# Editing a nanobody against a ferric uptake regulator family protein

The starting design is a 121-residue nanobody (VHH) set against a helical stretch of a ferric uptake regulator family protein from Aquisphaera giovannonii. The target sequence may be just one domain of that protein.

Target: MPMFENELGKFRVLLALEGYRLTSIQGAVAQVAFAFPPPVSPRAVQSHLVRHFGMAVSLATICRTLARLRDWELIRLSPGPENDP

Starting design: QVQLVESGGGLVQAGGSLRLSCAASGYTPHIFAMGWFRQAPGKEREGVAAMINSDGTGLYADSVKGRFTISRDKGKNTVYLQMDSLKPEDTATYYCAAWFRNPDDNEPQHWGQGTQVTVSS

Predicted complex (target, then binder):
């Protein structure tokens, strides 16, 4: 049963607007990232994917996916200026 | 059975503005998102903007960020696309589209008839 269906739906819609399809690897990275408290660590995501999904995904792929999720505000939203990096 | 009805297209000079509307009628409780795609002659259809029904999040293609704004009528299945600073390359047929559940694939499940937007130099 997929977790975070609403967040994944937003990601799919955004990818559709850009002419891309959500890959199974991007979906797995996203689901793990949604489950982690911010800030999300690429290395922690990588370890989690191996442990719980049996997936060896490069850090480069993870970082690209996480950057996309962050740029689109899907995995972290600053509540105000004092929390802005 | 859902119908998507677009309105607001037309001819406008470069630098001008238009506002498109799309209303969904019929069975609507499963709309996850509504948005806009466009297609110019001889080109592939491309995404423009989408509104996420649950929280009002607007999503935009890079080509229109800062110039176009998607909005909705709260409590209704109607979305609007405010198009400012229009350029000749924005000339296209604009289609309203809807995702009626969390999409298992990227494609919208329903499409409108399209409305023509022509931007002259």
């Amino acid at each position: 049963m997929p977790m975070f269906e609403n967040e994944l739906g937003k990601f799919r819609v955004l990818l559709a607007l850009e002419g891309y399809r959500l890959t199974s690897i991007q979906g797995a990275v996203a689901q793990v990232a949604f489950a982690f408290p911010p800030p999300v660590s690429p290395r922690a995501v990588q370890s989690h994917l191996v442990r719980h999904f049996g997936m060896a995904v490069s850090l480069a792929t993870i970082c690209r996916t996480l950057a996309r999720l962050r740029d689109w505000e899907l995995i972290r939203l600053s509540p105000g200026p004092e929390n802005d990096p | 059975q859902v119908q998507l009805v677009e309105s607001g297209g037309g001819l406008v000079q470069a630098g001008g503005s238009l506002r498109l509307s799309c209303a969904a009628s019929g069975y609507t409780p499963h709309i996850f998102a509504m948005g806009w795609f466009r297609q110019a002659p001889g080109k592939e259809r491309e995404g423009v903007a989408a509104m996420i029904n649950s929280d009002g999040t607007g999503l935009y293609a890079d080509s229109v960020k800062g110039r176009f704004t998607i909005s909705r009528d709260k409590g209704k299945n109607t979305v609007y696309l405010q198009m400012d600073s229009l350029k000749p390359e924005d000339t296209a047929t604009y289609y309203c589209a809807a995702w009626f559940r969390n999409p298992d694939d990227n494609e919208p499940q329903h499409w409108g008839q399209g409305t023509q937007v022509t931007v002259s130099s």

Every structure and outcome here is a computed prediction, untested by experiment. Residues are numbered sequentially along each chain, without an antibody numbering scheme.

The binder's F32, I52, L59 and W99 gather around target V13, while its F37 and A50 rest against target L17. Binder D55 forms a salt bridge with target K10. In CDR3, the backbone at P103 and D104 hydrogen-bonds to target R12, and N106 reaches the target loop at Y20 and R21.

All edits are to the binder, and each design is built on and compared with the current lead, the best design so far.

## Design 1: F32L

If the F32L variant were made, would it lose grip on the target?

Prediction: No, its grip would tighten.

In CDR1, F32 lies against target G9 and V13, whereas leucine keeps only the G9 contact. Elsewhere, binder D55 gains a hydrogen bond to target N6, T57 meets target K10, and N106 bonds to the backbone of target L22. The smaller hydrophobic side chain may let the surrounding loops settle closer. This design becomes the current lead.

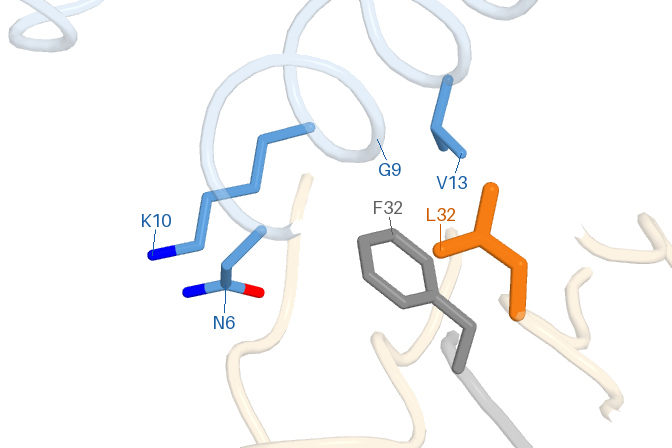
F32L near target N6, G9, K10 and V13, with the old side chain gray, the new one orange and target residues blue. The close-ups each come from a single predicted structure, whose polar contacts are dashed; the discussion ignores those that don't recur across predictions.

## Design 2: D104F, D105T, N106S

Hypothetically, would D104F, D105T and N106S make this binder worse at binding the target or better?

Prediction: Better.

In CDR3, D104 only grazes target L22, but phenylalanine lies against target L8, R12 and L22. The backbone at 105 gains a hydrogen bond to target R12, as does that of binder R101. S106 touches less than asparagine but keeps the bonds to the target backbone at Y20 and L22.

Binder G47 loses its backbone bond to target L17. The added hydrophobic contact and new bonds may outweigh that, though no edit can take sole credit. All three pass into the current lead.

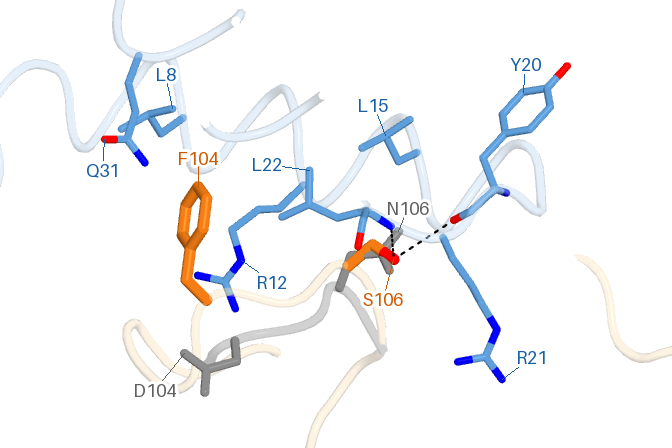
N106S and D104F near target L8, R12, Y20, R21 and L22.

## Design 3: S54G, R101P, S106R

Give a verdict on S54G, R101P and S106R: tighter, looser, or same binding?

Prediction: Much looser.

No reliable binding pose emerges. In the current lead, S54 in CDR2 hydrogen-bonds to target N6, R101 in CDR3 pairs with target E5, and S106 holds the target loop. Glycine and proline cannot supply those side-chain interactions, and the new arginine may be repelled by target R12 and R21. Any of these could contribute.

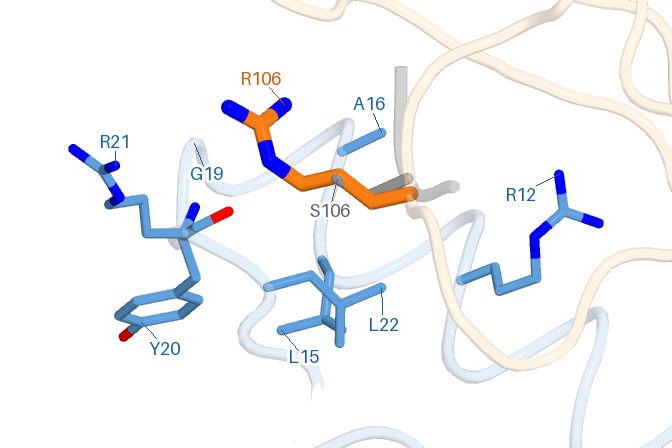
S106R near target R12, Y20, R21 and L22.

## Design 4: N53S

Does N53S push the affinity of the binder up or down?

Prediction: Neither direction, it seems.

Neither side chain at this CDR2 position makes a lasting contact with the target, which probably explains the indifference. The current lead keeps N53.

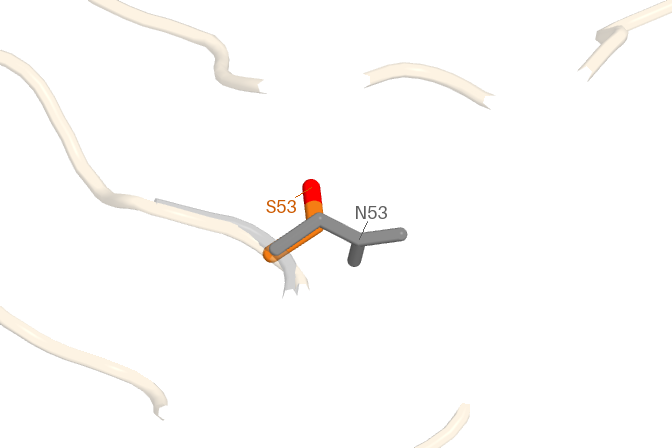
N53S, with no target residue close enough to draw.

## Design 5: L32N, F100L, S106N

Can I order L32N, F100L and S106N together without worrying about losing binding?

Prediction: No, binding likely drops.

Polar N32 gives up leucine's contact with target G9 and only brushes target R12. In CDR3, the backbone bonds to target R12 disappear at 100, 101 and 103, while one appears at 102. Binder F104 also leaves target L8.

N106 keeps its bonds to the target loop and touches more than serine does, so extra contact at one position does not guarantee a better design. The cause cannot be isolated, and none of these edits is kept.

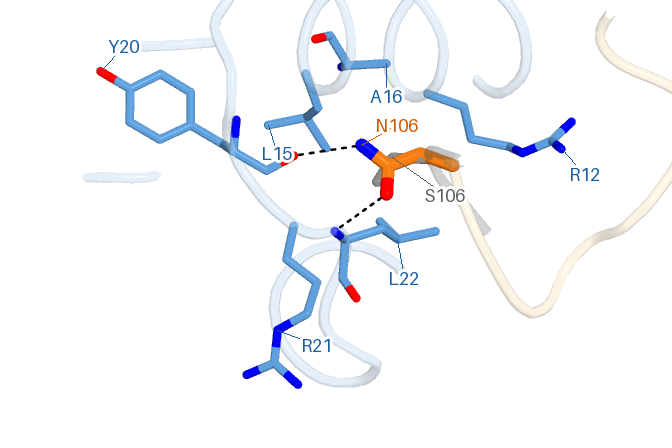
S106N near target R12, Y20, R21 and L22.

## Design 6: A50R, D55G, S106P

If the variant with A50R, D55G and S106P were made, would it lose grip on the target?

Prediction: Yes, its grip would loosen sharply.

The binder cannot be placed with confidence. A50 in CDR2 sits at the edge of hydrophobic target V13 and L17, a poor setting for a long, charged arginine. D55G removes the carboxylate that engages target N6 and K10, and proline at 106 cannot donate a hydrogen bond to the target loop. Each is a plausible cause.

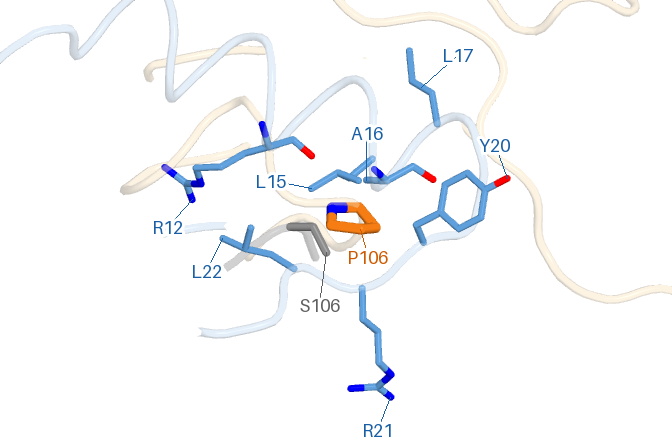
S106P laid onto the earlier design's pose, near target R12, Y20, R21 and L22.

## Design 7: D55L, W99Y, F104E

Hypothetically, would D55L, W99Y and F104E make this binder worse or better?

Prediction: Far worse.

No convincing complex forms. Leucine at 55 cannot pair with target K10, and tyrosine offers less surface than W99, which covers target V13 and A16 from CDR3. Glutamate at 104 might pair with target R12, but it brings charge toward hydrophobic target L8 and L22. These possible costs cannot be separated.

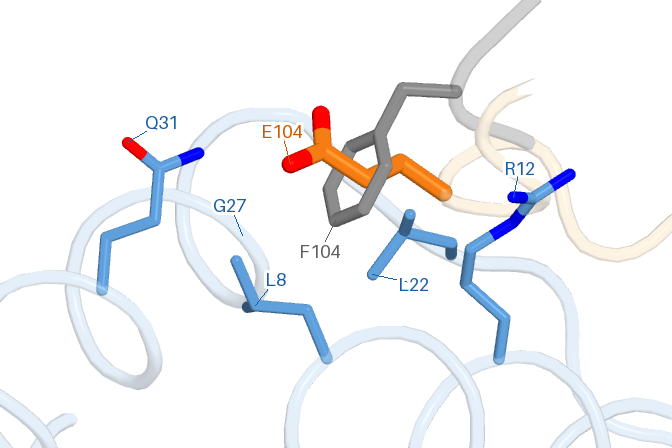
F104E laid onto the earlier design's pose, near target L8, R12 and L22.

## Design 8: L32K, I52F, R101H

What is the verdict on L32K, I52F and R101H: tighter, looser, or same binding?

Prediction: Much looser.

K32 forms a salt bridge with target E5, while position 101 loses its own bridge to that residue. In CDR2, I52 touches target K10 and V13, but phenylalanine leaves V13 and lies along target N6, G9 and K10.

Binder D55 loses its bond to target N6, and F100 and P103 lose their backbone bonds to target R12. The new salt bridge apparently cannot offset this wider disturbance.

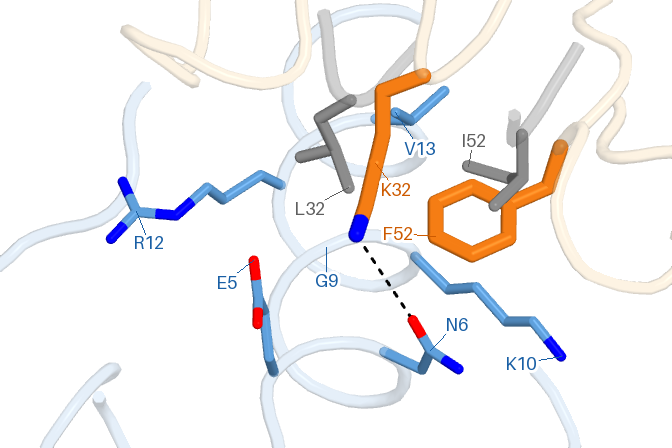
I52F and L32K near target E5, N6, G9, K10 and V13.

## Design 9: H30G

Would you expect H30G to push affinity up or down?

Prediction: Neither, as far as can be told.

This CDR1 position has no persistent target contact as either histidine or glycine, so there seems to be little to lose. The current lead is unchanged.

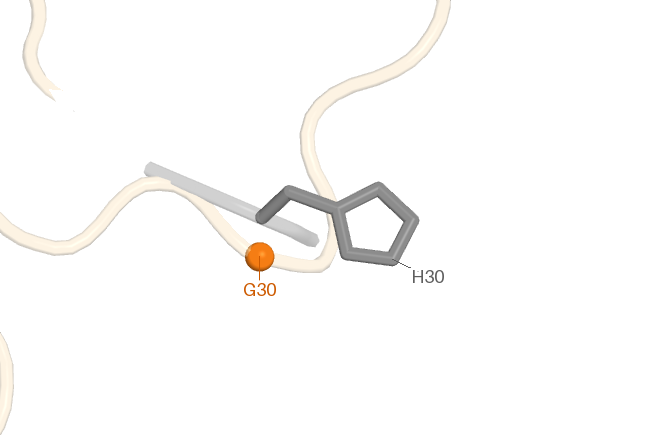
H30G, with no target residue near enough to show.

## Design 10: L32F, I52R, L59I

Can I order L32F, I52R and L59I without risking binding?

Prediction: No, binding likely drops steeply.

There is no dependable pose. L32F reverses the favorable edit of design 1. I52R puts a positive charge beside target K10 and hydrophobic V13, and L59I reshapes a CDR2 side chain that spans target K10, V13 and L14. The arginine looks least suited chemically, but it is not tested alone.

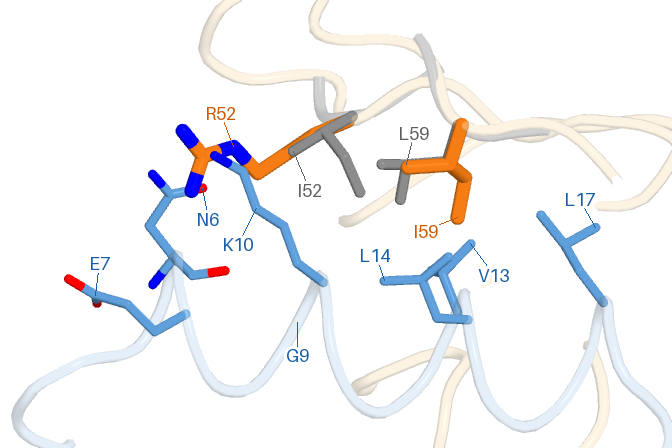
L59I and I52R laid onto the earlier design's pose, near target K10, V13 and L14.

## Design 11: L59W

If the L59W variant were made, would it lose grip on the target?

Prediction: Yes, its grip would loosen greatly.

This edit alone leaves the binder without a credible pose. Leucine fits against target K10, V13 and L14. Tryptophan is also hydrophobic, but its large, rigid rings probably need more room than this spot offers.

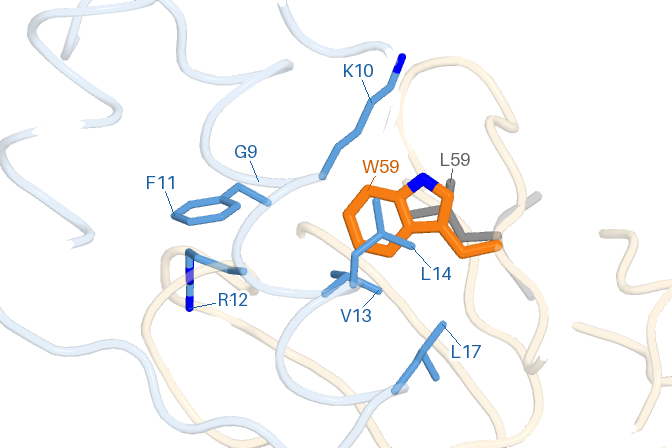
L59W laid onto the earlier design's pose, near target K10, V13, L14 and L17.

## Design 12: I52H

Hypothetically, would I52H make this binder worse at binding the target or better?

Prediction: Much worse.

The binder finds no well-defined position. Isoleucine presents a branched, nonpolar surface to target K10 and V13, which a flat, polar histidine probably cannot match. Together with the designs carrying phenylalanine and arginine here, this suggests that both shape and hydrophobicity matter.

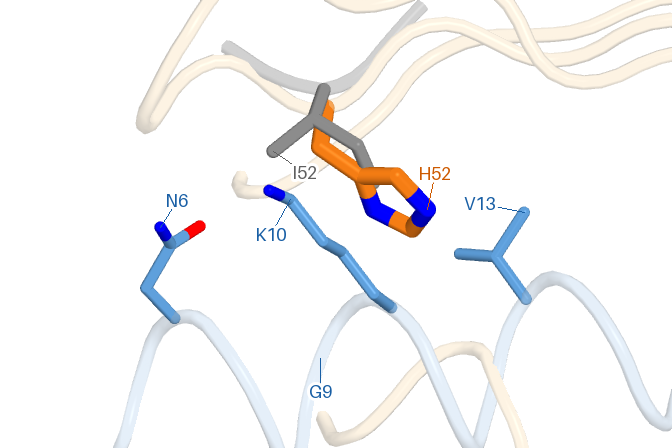
I52H laid onto the earlier design's pose, near target N6, G9, K10 and V13.

## Design 13: S54F, F104L, T105I

Give a verdict on S54F, F104L and T105I: tighter, looser, or same?

Prediction: About the same.

F54 replaces serine's hydrogen bond to target N6 with packing against target N6 and K10, and binder D55 loses its N6 bond too. L104 only skims target R12 and L22, giving up the ring's broader contact. I105 retains the bond to target R12, which uses the binder's backbone, and S106 adds contact with target R21.

Gains and losses may cancel, or these positions may simply be tolerant. The current lead stands.

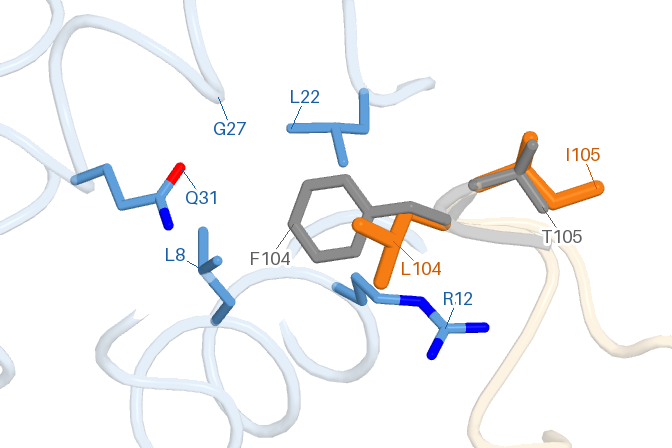
F104L and T105I near target L8, R12 and L22.

## Design 14: G58A

In your opinion, does G58A push affinity up or down?

Prediction: Neither direction, it seems.

Although it neighbors L59 in CDR2, position 58 makes no stable target contact before or after. The added methyl group appears to be tolerated, but it is not carried forward.

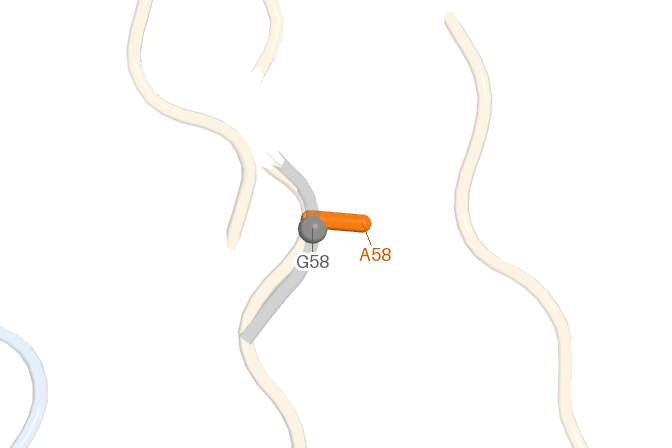
G58A, with no target residue within drawing range.

## Design 15: L32N, A33M, L59E

Can I order L32N, A33M and L59E without worrying about losing binding?

Prediction: No, binding likely falls a long way.

No trustworthy pose is found. L32N makes the contact with target G9 polar, and A33M adds bulk in CDR1 where alanine just reaches target V13. Glutamate at 59 could attract target K10, but it would also put charge against target V13 and L14. A disrupted hydrophobic patch is a reasonable inference, with no single edit to blame.

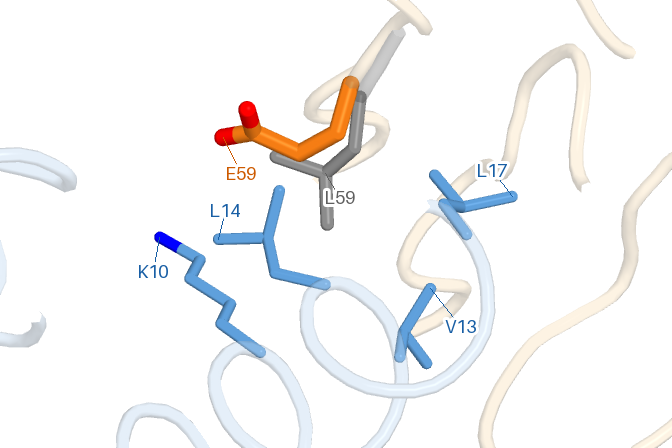
L59E laid onto the earlier design's pose, near target K10, V13, L14 and L17.

## Design 16: F100Y, S106R, E107Q

Would a variant with F100Y, S106R and E107Q lose grip on the target?

Prediction: Yes, its grip would loosen markedly.

The complex has no reliable arrangement. F100 bonds to target R12 through its backbone, which tyrosine could also do in principle. E107Q removes a salt bridge with target R21, and S106R adds positive charge nearby. Together they may make CDR3 a poor match for the target's arginines.

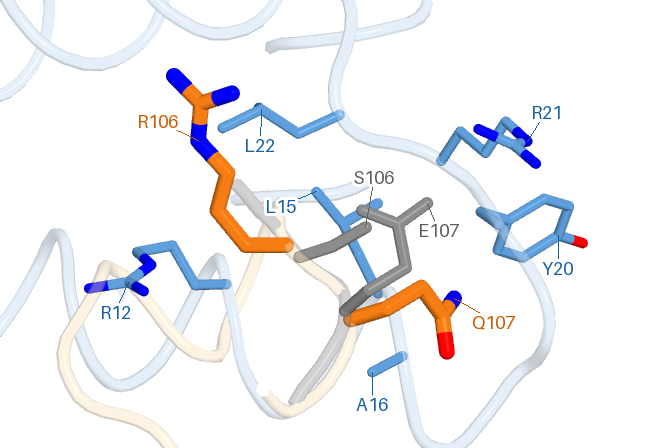
S106R and E107Q laid onto the earlier design's pose, near target R12, Y20, R21 and L22.

## Design 17: H30G, F100D, Q109S

Hypothetically, would H30G, F100D and Q109S make this binder worse or better?

Prediction: Better.

D100 keeps the backbone bond to target R12 and adds a salt bridge with it. Position 30 still makes no lasting contact, and Q109S in CDR3 drops a faint one with target R12. Binder G47 regains its bond to target L17, while N102 and S106 engage target R12.

Binder R101 and P103 lose their bonds to target R12, and F104 leaves target L8. Design 5 shares those losses, so they do not decide the outcome alone. The salt bridge is a plausible source of the gain, since H30G by itself changes little, but F100D is not separated from Q109S. All three edits enter the current lead.

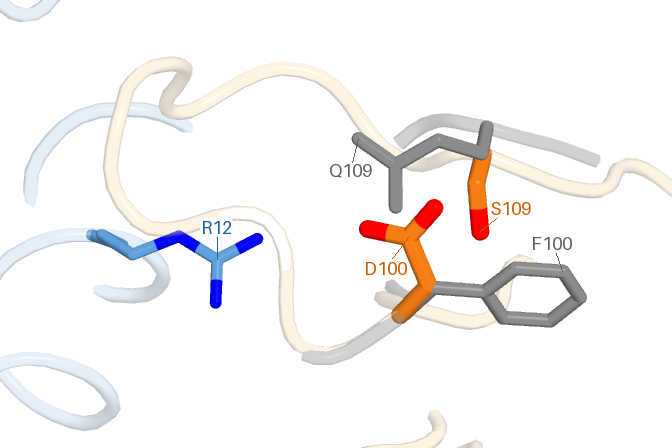
F100D and Q109S near target R12.

## Design 18: A33F

Give a verdict on A33F: tighter, looser, or same binding?

Prediction: Much looser.

Alanine makes only light contact with target V13, whereas phenylalanine presses against target G9 and V13, and binder L32 now meets target E5. However, binder G47 and A50 lose their hold on target L17, and T57 leaves target K10. The ring may act as a wedge, gaining local contact while lifting other parts of the binder away. A33 stays.

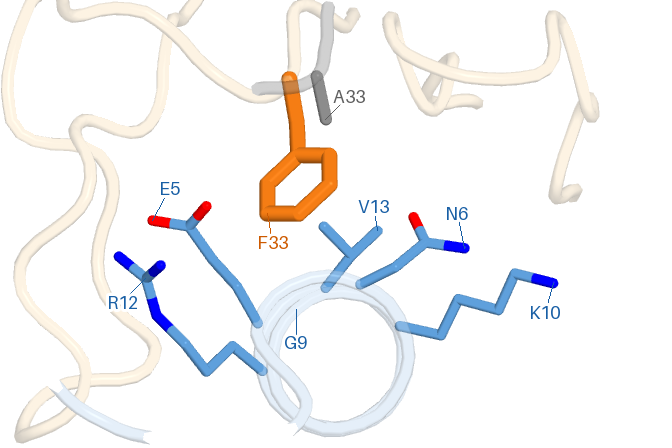
A33F near target E5, G9, K10 and V13.

## The best design

Design 17 is the best overall, carrying H30G, F32L, F100D, D104F, D105T, N106S and Q109S. It is predicted to bind far better than the starting design, with moderate confidence in the modelled interface.

Final design: QVQLVESGGGLVQAGGSLRLSCAASGYTPGILAMGWFRQAPGKEREGVAAMINSDGTGLYADSVKGRFTISRDKGKNTVYLQMDSLKPEDTATYYCAAWDRNPFTSEPSHWGQGTQVTVSS

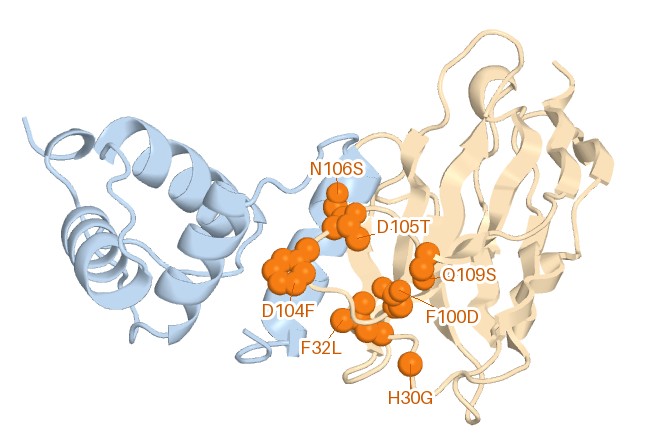
The whole final complex, with the target pale blue, the binder pale orange and the side chains that differ from the start as orange spheres.

## What this target wants from a binder

The predictions favor a closely fitted hydrophobic center over target V13, L14, A16 and L17. Binder I52, L59 and W99 provide it, with framework F37 and small A50 alongside. Keep medium-sized aliphatic side chains at 52 and 59, alanine at 33, and leucine in preference to phenylalanine at 32. Avoid I52H, L59W and A33F, each of which causes a large predicted loss alone.

Around that center, the predictions favor complementary charges: binder D55 for target K10, D100 for target R12, and R101 for target E5. The CDR3 backbone also holds target R12, while a small polar residue such as S106 bonds to the target backbone at Y20 and L22. Designs with arginine or proline at 106, or without D55, fare badly, although this evidence comes only from combined edits.

Binder positions 30, 53 and 58 tolerate the edits tried, and the ring at 104 appears replaceable. Overall, the predictions favor matching charges at the rim and avoiding added bulk or polarity against the helix around target V13.